Biochemist: The target is an ArsR family transcriptional regulator from Pseudomonas: MLPLTALANSDRLRLLYLLSQGERNGSDLESMLGIQQPTLSQHLTVLRREELVKTRREGRQVFNRISTPAALAVIQTLYDQFCAGEAP

The starting nanobody, numbered sequentially along its chain, is: QVQLQESGGGSVQPGGSLTLSCAASGYTSSIHAMGWFRQAPGKENEGVAAISIRTGDTTYADSVKGRFTISRDNAKDTVYLRMNSLKPEDTAIYYCASSLVFSRDKKFYKYWGQGTQVTVSS

Here is the predicted structure of the unmutated complex.
Amino acid sequence: MLPLTALANSDRLRLLYLLSQGERNGSDLESMLGIQQPTLSQHLTVLRREELVKTRREGRQVFNRISTPAALAVIQTLYDQFCAGEAP
Amino acid sequence: QVQLQESGGGSVQPGGSLTLSCAASGYTSSIHAMGWFRQAPGKENEGVAAISIRTGDTTYADSVKGRFTISRDNAKDTVYLRMNSLKPEDTAIYYCASSLVFSRDKKFYKYWGQGTQVTVSS
Repeated sequence: MLPLTALANSDRLRLLYLLSQGERNGSDLESMLGIQQPTLSQHLTVLRREELVKTRREGRQVFNRISTPAALAVIQTLYDQFCAGEAP
Repeated sequence: QVQLQESGGGSVQPGGSLTLSCAASGYTSSIHAMGWFRQAPGKENEGVAAISIRTGDTTYADSVKGRFTISRDNAKDTVYLRMNSLKPEDTAIYYCASSLVFSRDKKFYKYWGQGTQVTVSS
């Protein structure tokens, strides 16, 4: 079940948009979204608690990713309709 | 629903300078980053510079570092690309674009301007 309440925040939606395009560590997320700590960690905690985001470790970095195919499909659809463009 | 309009393109001699402008209109509250991209004949579209509207952070392609500067005015709706020490290799159509994320990767950019030609030749 997709937890719609977790999606009702624009910064969390941007976070999910970015993660729909690939795994990212926290430093990349801060930089690309312009979201500073502790706010980024709070958003990731919400998304992990709702099972929208999982983590994996690669060396010393922790990467975040969309956790379920259903969430990925919905977020990808939203991205395609509202965020994706066509470069010239 | 964002419209982007570039201006400031033209022809200059090698070593010259130009400043490009990009004015954004429409739903500009959705803009979190703006970037400049260029496409030369026979080459792929290249991310030249980007600026985060939220943080002011900037990033540049290696080929333009030290010569180009991206900036924005006090209002968040206009960005500039100051191009110094121009070379023939900088000849391209330059596009302004806007995004929800700070990146030089064109895949993150939804809205694009019409392009402005920059020609550097002797």

Structural biologist: The structures and binding effects we discuss, however plausible, are computed rather than measured.

Biochemist: Is predicted binding gained or reduced with Y109D?

Structural biologist: Greatly reduced. Tyr109, in the binder's CDR3 loop, only grazes target Gly85, yet with aspartate there the nanobody has no reliable placement on the target. That faint contact doesn't explain so large a loss. The starting design remains the parent.

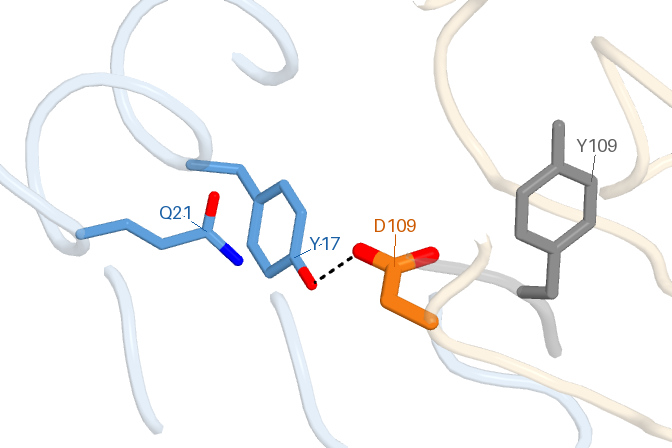
Y109D is shown with target Tyr17 and Gln21, with the old side chain in gray, the new one in orange and target residues in blue. These views use one predicted model apiece and draw its polar contacts as dashes; the discussion ignores those that don't recur across predictions.

Biochemist: Choose one label for R54L: beneficial, detrimental, or neutral.

Structural biologist: Detrimental, by prediction. Arg54, in CDR2, forms a salt bridge with target Asp11 and rests against Gly34, despite the nearby positive charge of target Arg14. Leucine cannot make that bridge, and the nanobody docks differently, with Leu54 against target Gln21 and Pro88. The parent stays.

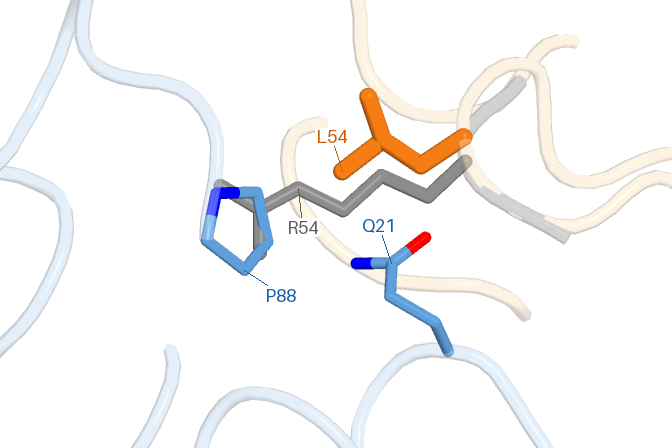
R54L is shown with target Gln21 and Pro88, with the old binder laid onto the new pose.

Biochemist: Is the expected effect of F102K on affinity positive, negative, or null?

Structural biologist: Positive. Phe102, in CDR3, lies against target Met32, and their backbones share a hydrogen bond. Lysine keeps both interactions and adds a hydrogen bond to target Ser31, although binder Arg54 stops packing against target Gly34. A long carbon chain with a polar tip seems to suit this spot, where a methionine adjoins a serine. This variant becomes the parent.

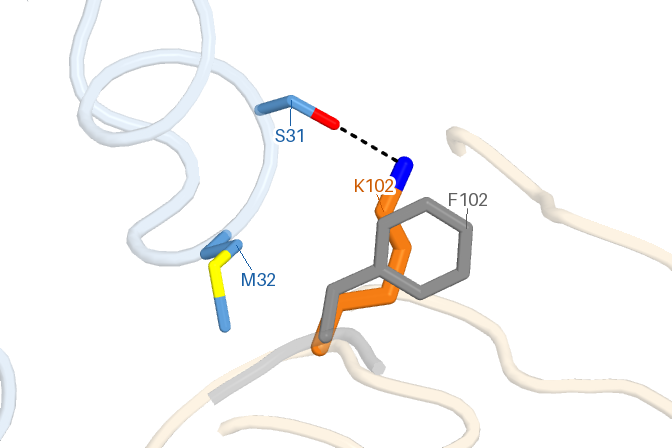
F102K is shown with target Ser31 and Met32.

Biochemist: Does R54E+S103N cost us anything in binding to the target?

Structural biologist: Yes, modelled binding drops. Arg54 pairs with target Asp11 and hydrogen-bonds to the Gly34 backbone, whereas Glu54 finds no lasting partner, perhaps because Asp11 repels it. In CDR3, Asn103 sits against target Met32, which serine only brushes, while binder Phe108 loses its contact with that methionine. I suspect the missing salt bridge, but the two replacements can't be separated. Neither is kept.

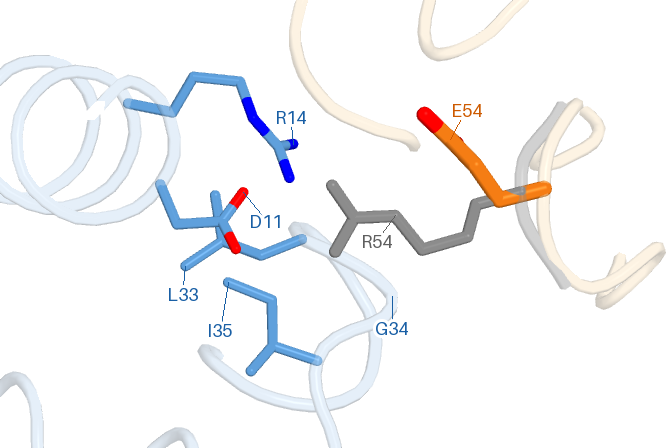
R54E is shown with target Asp11, Arg14, Leu33, Gly34 and Ile35.

Biochemist: With the V101I variant, does the binder become less sticky toward the target?

Structural biologist: No, it is predicted to become stickier. Val101, in CDR3, contacts target Met32, and isoleucine, one carbon larger, reaches Leu18 as well. Fuller coverage of this hydrophobic patch probably outweighs the contact lost between binder Leu100 and target Cys83. V101I joins F102K in the parent.

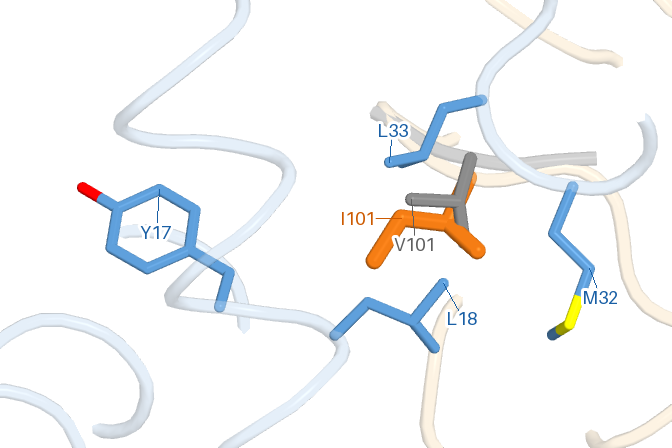
V101I is shown with target Tyr17, Leu18, Met32 and Leu33.

Biochemist: Is binding gained or reduced with K106A+Y109H?

Structural biologist: Gained, in the prediction. Both CDR3 positions lie near the target's C-terminal tail. Lys106 leans on target Ala87, while alanine only skims Gly85, Glu86 and Ala87. His109 keeps tyrosine's light touch on target Cys83 and Gly85 and adds one on Glu86.

Elsewhere, binder His32 gains a hydrogen bond to target Arg14, and binder Asn45 and Leu100 meet target Ala87 and Cys83, respectively. In exchange, binder Phe108 leaves target Met32, and binder Lys110 loses its contact with target Cys83 and its hydrogen bond to the Phe82 backbone. The benefit may come from this wider resettling, and neither replacement can take sole credit. Both enter the parent.

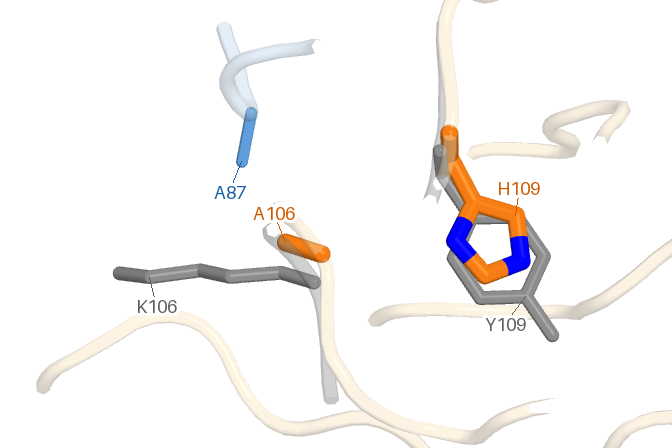
K106A+Y109H is shown with target Ala87.

Biochemist: Which label fits F108L: beneficial, detrimental, or neutral?

Structural biologist: Strongly detrimental to predicted binding. Phe108, in CDR3, spans target Leu18, Gln21 and Tyr79. Leucine keeps the last two but misses Leu18, suggesting that the ring's reach matters. Binder Lys107 also loses its contact with target Gln21 and its backbone hydrogen bond with Gly85. New contacts elsewhere don't compensate, so the parent keeps phenylalanine.

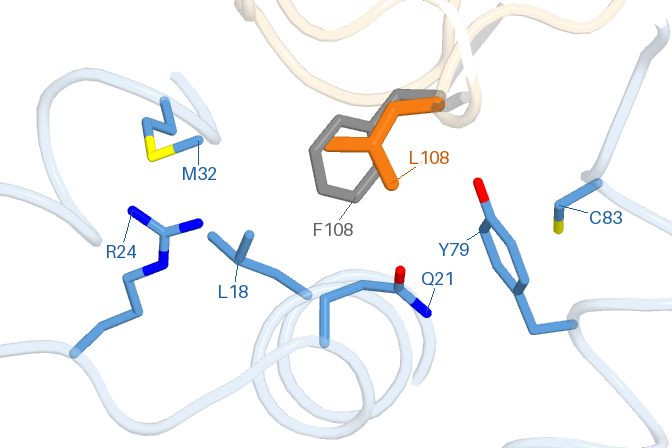
F108L is shown with target Leu18, Gln21, Arg24, Met32, Tyr79 and Cys83.

Biochemist: Is the effect of L100Y+A106R on computed affinity positive, negative, or null?

Structural biologist: Negative, by a wide margin. Leu100, in CDR3, nestles against target Arg14, Tyr17 and Cys83, and its backbone hydrogen-bonds to Arg14. Tyrosine retains all of this except Tyr17, while Arg106 merely grazes target Ala87. Binder Phe108 loses target Tyr79, and the bond from binder Lys107 to target Gly85 breaks. Added bulk at either position may displace the loop. The parent is unchanged.

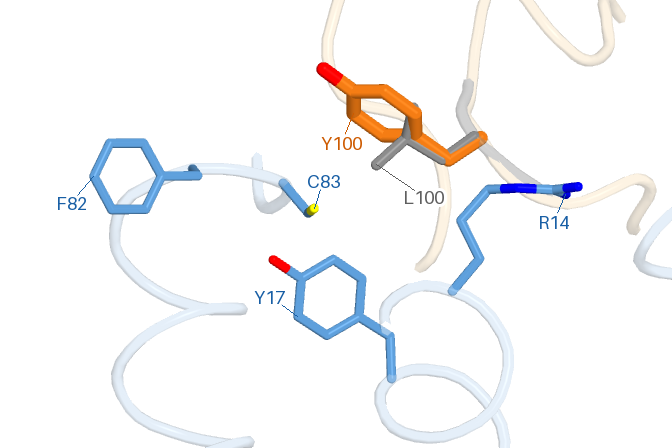
L100Y is shown with target Arg14, Tyr17, Phe82 and Cys83.

Biochemist: Does R54K+I101M cost us any binding?

Structural biologist: Yes, a large loss is predicted. Lys54 keeps the positive charge but holds neither target Asp11 nor Gly34, so arginine's longer, forked side chain may matter. Met101 adds target Leu33 to isoleucine's Leu18 and Met32 contacts, but binder Asn45 and Lys107 lose their links to the target's tail. Either replacement could be responsible, and neither is carried forward.

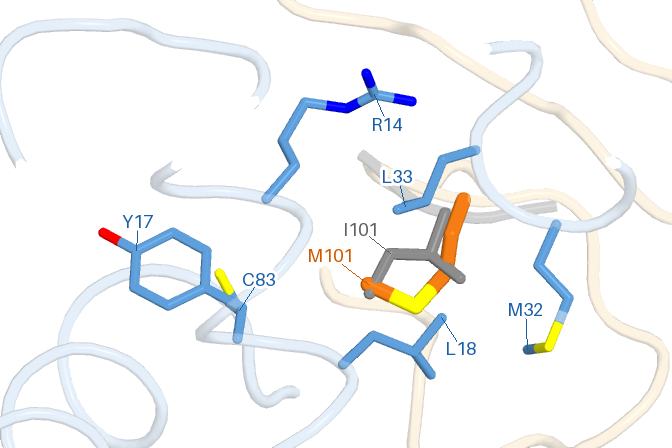
I101M is shown with target Arg14, Tyr17, Leu18, Met32, Leu33 and Cys83.

Biochemist: With L100M, does the binder become less sticky?

Structural biologist: Yes, less sticky as modelled. Methionine preserves leucine's backbone hydrogen bond to target Arg14 and its packing against Arg14 and Tyr17, but not Cys83. The hydrogen bond from binder His32 to target Arg14 also goes. Branched leucine seems to fit here better than a flexible, unbranched chain, and it stays.

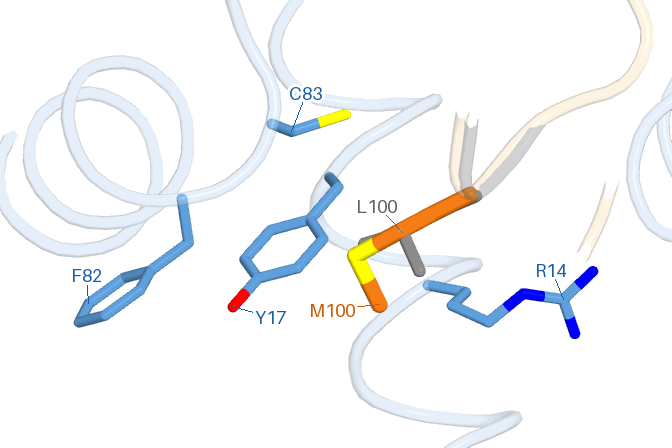
L100M is shown with target Arg14, Tyr17, Phe82 and Cys83.

Biochemist: Is binding gained or reduced with S103K?

Structural biologist: Sharply reduced, the prediction says. Binder Ser103 has only a glancing contact with target Met32, and the lysine variant yields no trustworthy bound arrangement. Its size or charge may be unwelcome, but the contacts don't reveal the cause. The parent keeps serine.

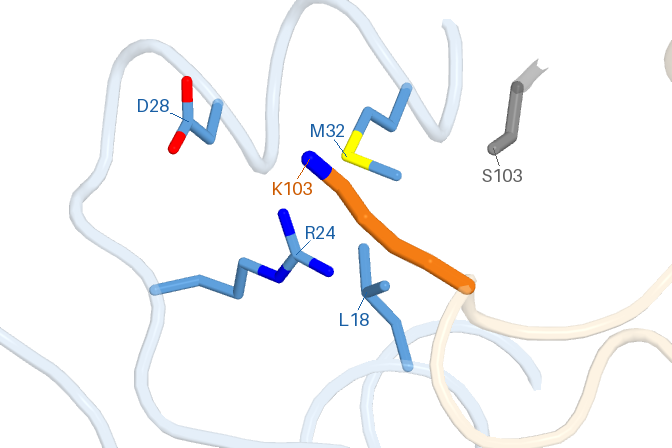
S103K is shown with target Leu18, Arg24, Asp28 and Met32, with the variant laid onto the parent's pose.

Biochemist: Would you call R54I beneficial, detrimental, or neutral?

Structural biologist: Highly detrimental to expected binding. Isoleucine's side chain can supply neither arginine's salt bridge to target Asp11 nor its hydrogen bond to Gly34. The nanobody sits differently, with Ile54 just brushing target Tyr17, Gln21 and Ala87. As with R54L, this suggests that arginine helps set the docking orientation. The variant is dropped.

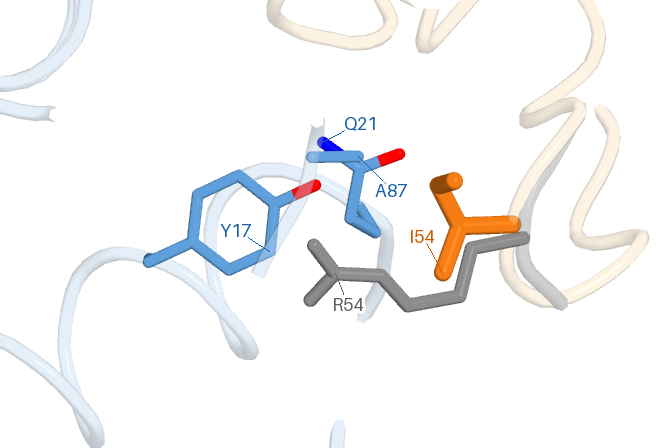
R54I is shown with target Tyr17, Gln21 and Ala87, with the old binder laid onto the new pose.

Biochemist: Is the effect of R54Y on affinity positive, negative, or null?

Structural biologist: Very negative, as computed. Tyrosine is large and can form hydrogen bonds, yet it gives up arginine's links to target Asp11 and Gly34 without settling on another partner. Size and polarity alone appear insufficient, so Arg54 remains.

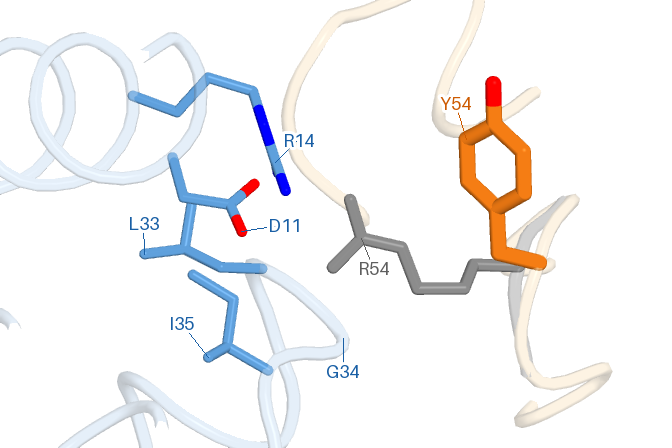
R54Y is shown with target Asp11, Arg14, Leu33, Gly34 and Ile35.

Biochemist: Does L100Y+I101Y cost us anything in binding?

Structural biologist: Yes, predicted binding falls steeply. Tyr100 again lacks leucine's contact with target Tyr17. Tyr101 keeps target Leu18, reaches Arg14 and Leu33, and hydrogen-bonds to the Arg14 backbone, but abandons Met32. Binder Arg54 and Lys107 lose their hydrogen bonds to target Gly34 and Gly85, respectively. Two adjacent rings may be too bulky, despite the contacts gained. The parent stands.

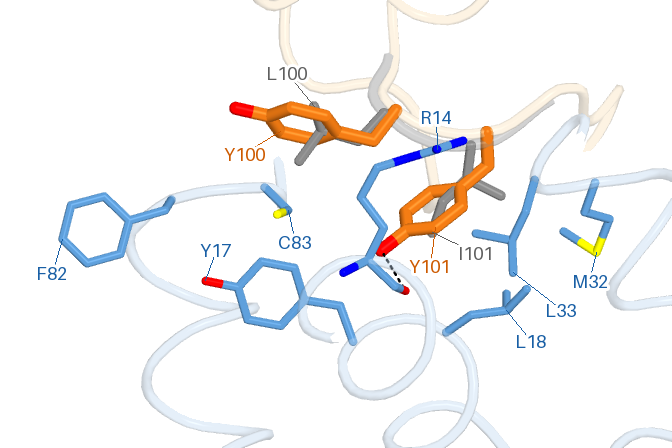
L100Y+I101Y is shown with target Arg14, Tyr17, Leu18, Met32, Leu33, Phe82 and Cys83.

Biochemist: Is the K110V variant less sticky toward the target?

Structural biologist: Yes, it is expected to be far less sticky. Lys110, in CDR3, lies along target Phe82 and hydrogen-bonds to the Gln81 backbone. With valine, no dependable complex emerges, plausibly because a short nonpolar side chain offers neither the reach nor the hydrogen-bond donor. Lysine is retained.

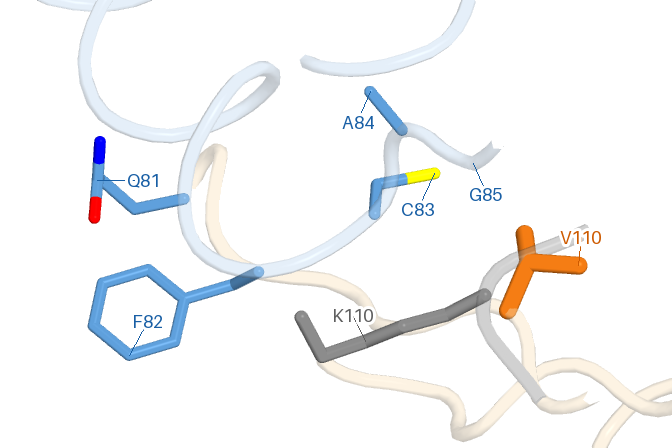
K110V is shown with target Gln81, Phe82, Cys83, Ala84 and Gly85, with the variant laid onto the parent's pose.

Biochemist: Is binding gained or reduced with K102Q+F108Y?

Structural biologist: Much reduced, by prediction. Gln102 keeps both interactions with target Met32 but lacks lysine's hydrogen bond to Ser31. Tyr108 retains phenylalanine's partners and adds target Met32 and a hydrogen bond to Arg24. However, binder Asn45 leaves target Ala87, and binder Lys107 loses its backbone bond with target Gly85. The blame can't be assigned to either replacement alone, and neither is kept.

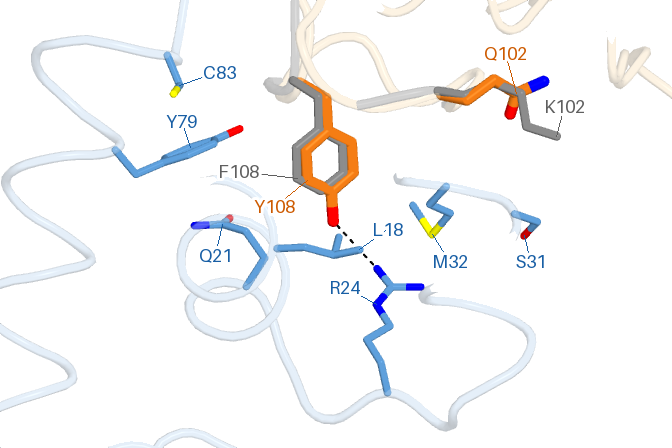
K102Q+F108Y is shown with target Leu18, Gln21, Arg24, Ser31, Met32, Tyr79 and Cys83.

Biochemist: Which design comes out best overall?

Structural biologist: The one carrying V101I+F102K+K106A+Y109H. It is predicted to bind far better than the starting nanobody, with a confidently modelled interface. Its sequence is: QVQLQESGGGSVQPGGSLTLSCAASGYTSSIHAMGWFRQAPGKENEGVAAISIRTGDTTYADSVKGRFTISRDNAKDTVYLRMNSLKPEDTAIYYCASSLIKSRDAKFHKYWGQGTQVTVSS

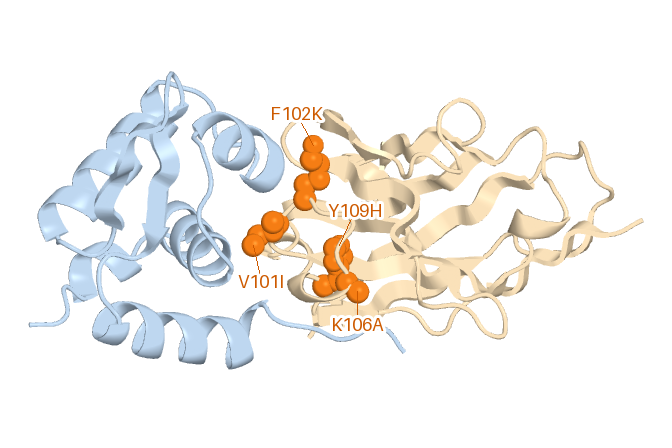
The whole final complex is shown with the target in pale blue, the binder in pale orange and the side chains that differ from the start as orange spheres.

Biochemist: So what does this target want from a binder?

Structural biologist: The predictions favor an interface carried mainly by CDR3, supported by CDR2's Arg54 pairing with target Asp11. They favor well-fitted hydrophobic side chains on the binder: Leu100 against target Arg14, Tyr17 and Cys83, Ile101 across target Leu18 and Met32, and Phe108 against target Leu18, Gln21 and Tyr79. At binder positions 102 and 110 they favor lysine, which both packs and hydrogen-bonds. The target's tail is held by the backbone of binder Lys107 and by framework Asn45, Tyr95 and Trp112, with Ala106 and His109 favored as a pair nearby.

They argue against replacing binder Arg54, putting methionine at 100, shrinking Phe108 to leucine or Lys110 to valine, and, less certainly, crowding positions 100 and 101 with tyrosine. They also disfavor lysine at 103 and aspartate at 109, even though those binder positions hardly touch the target.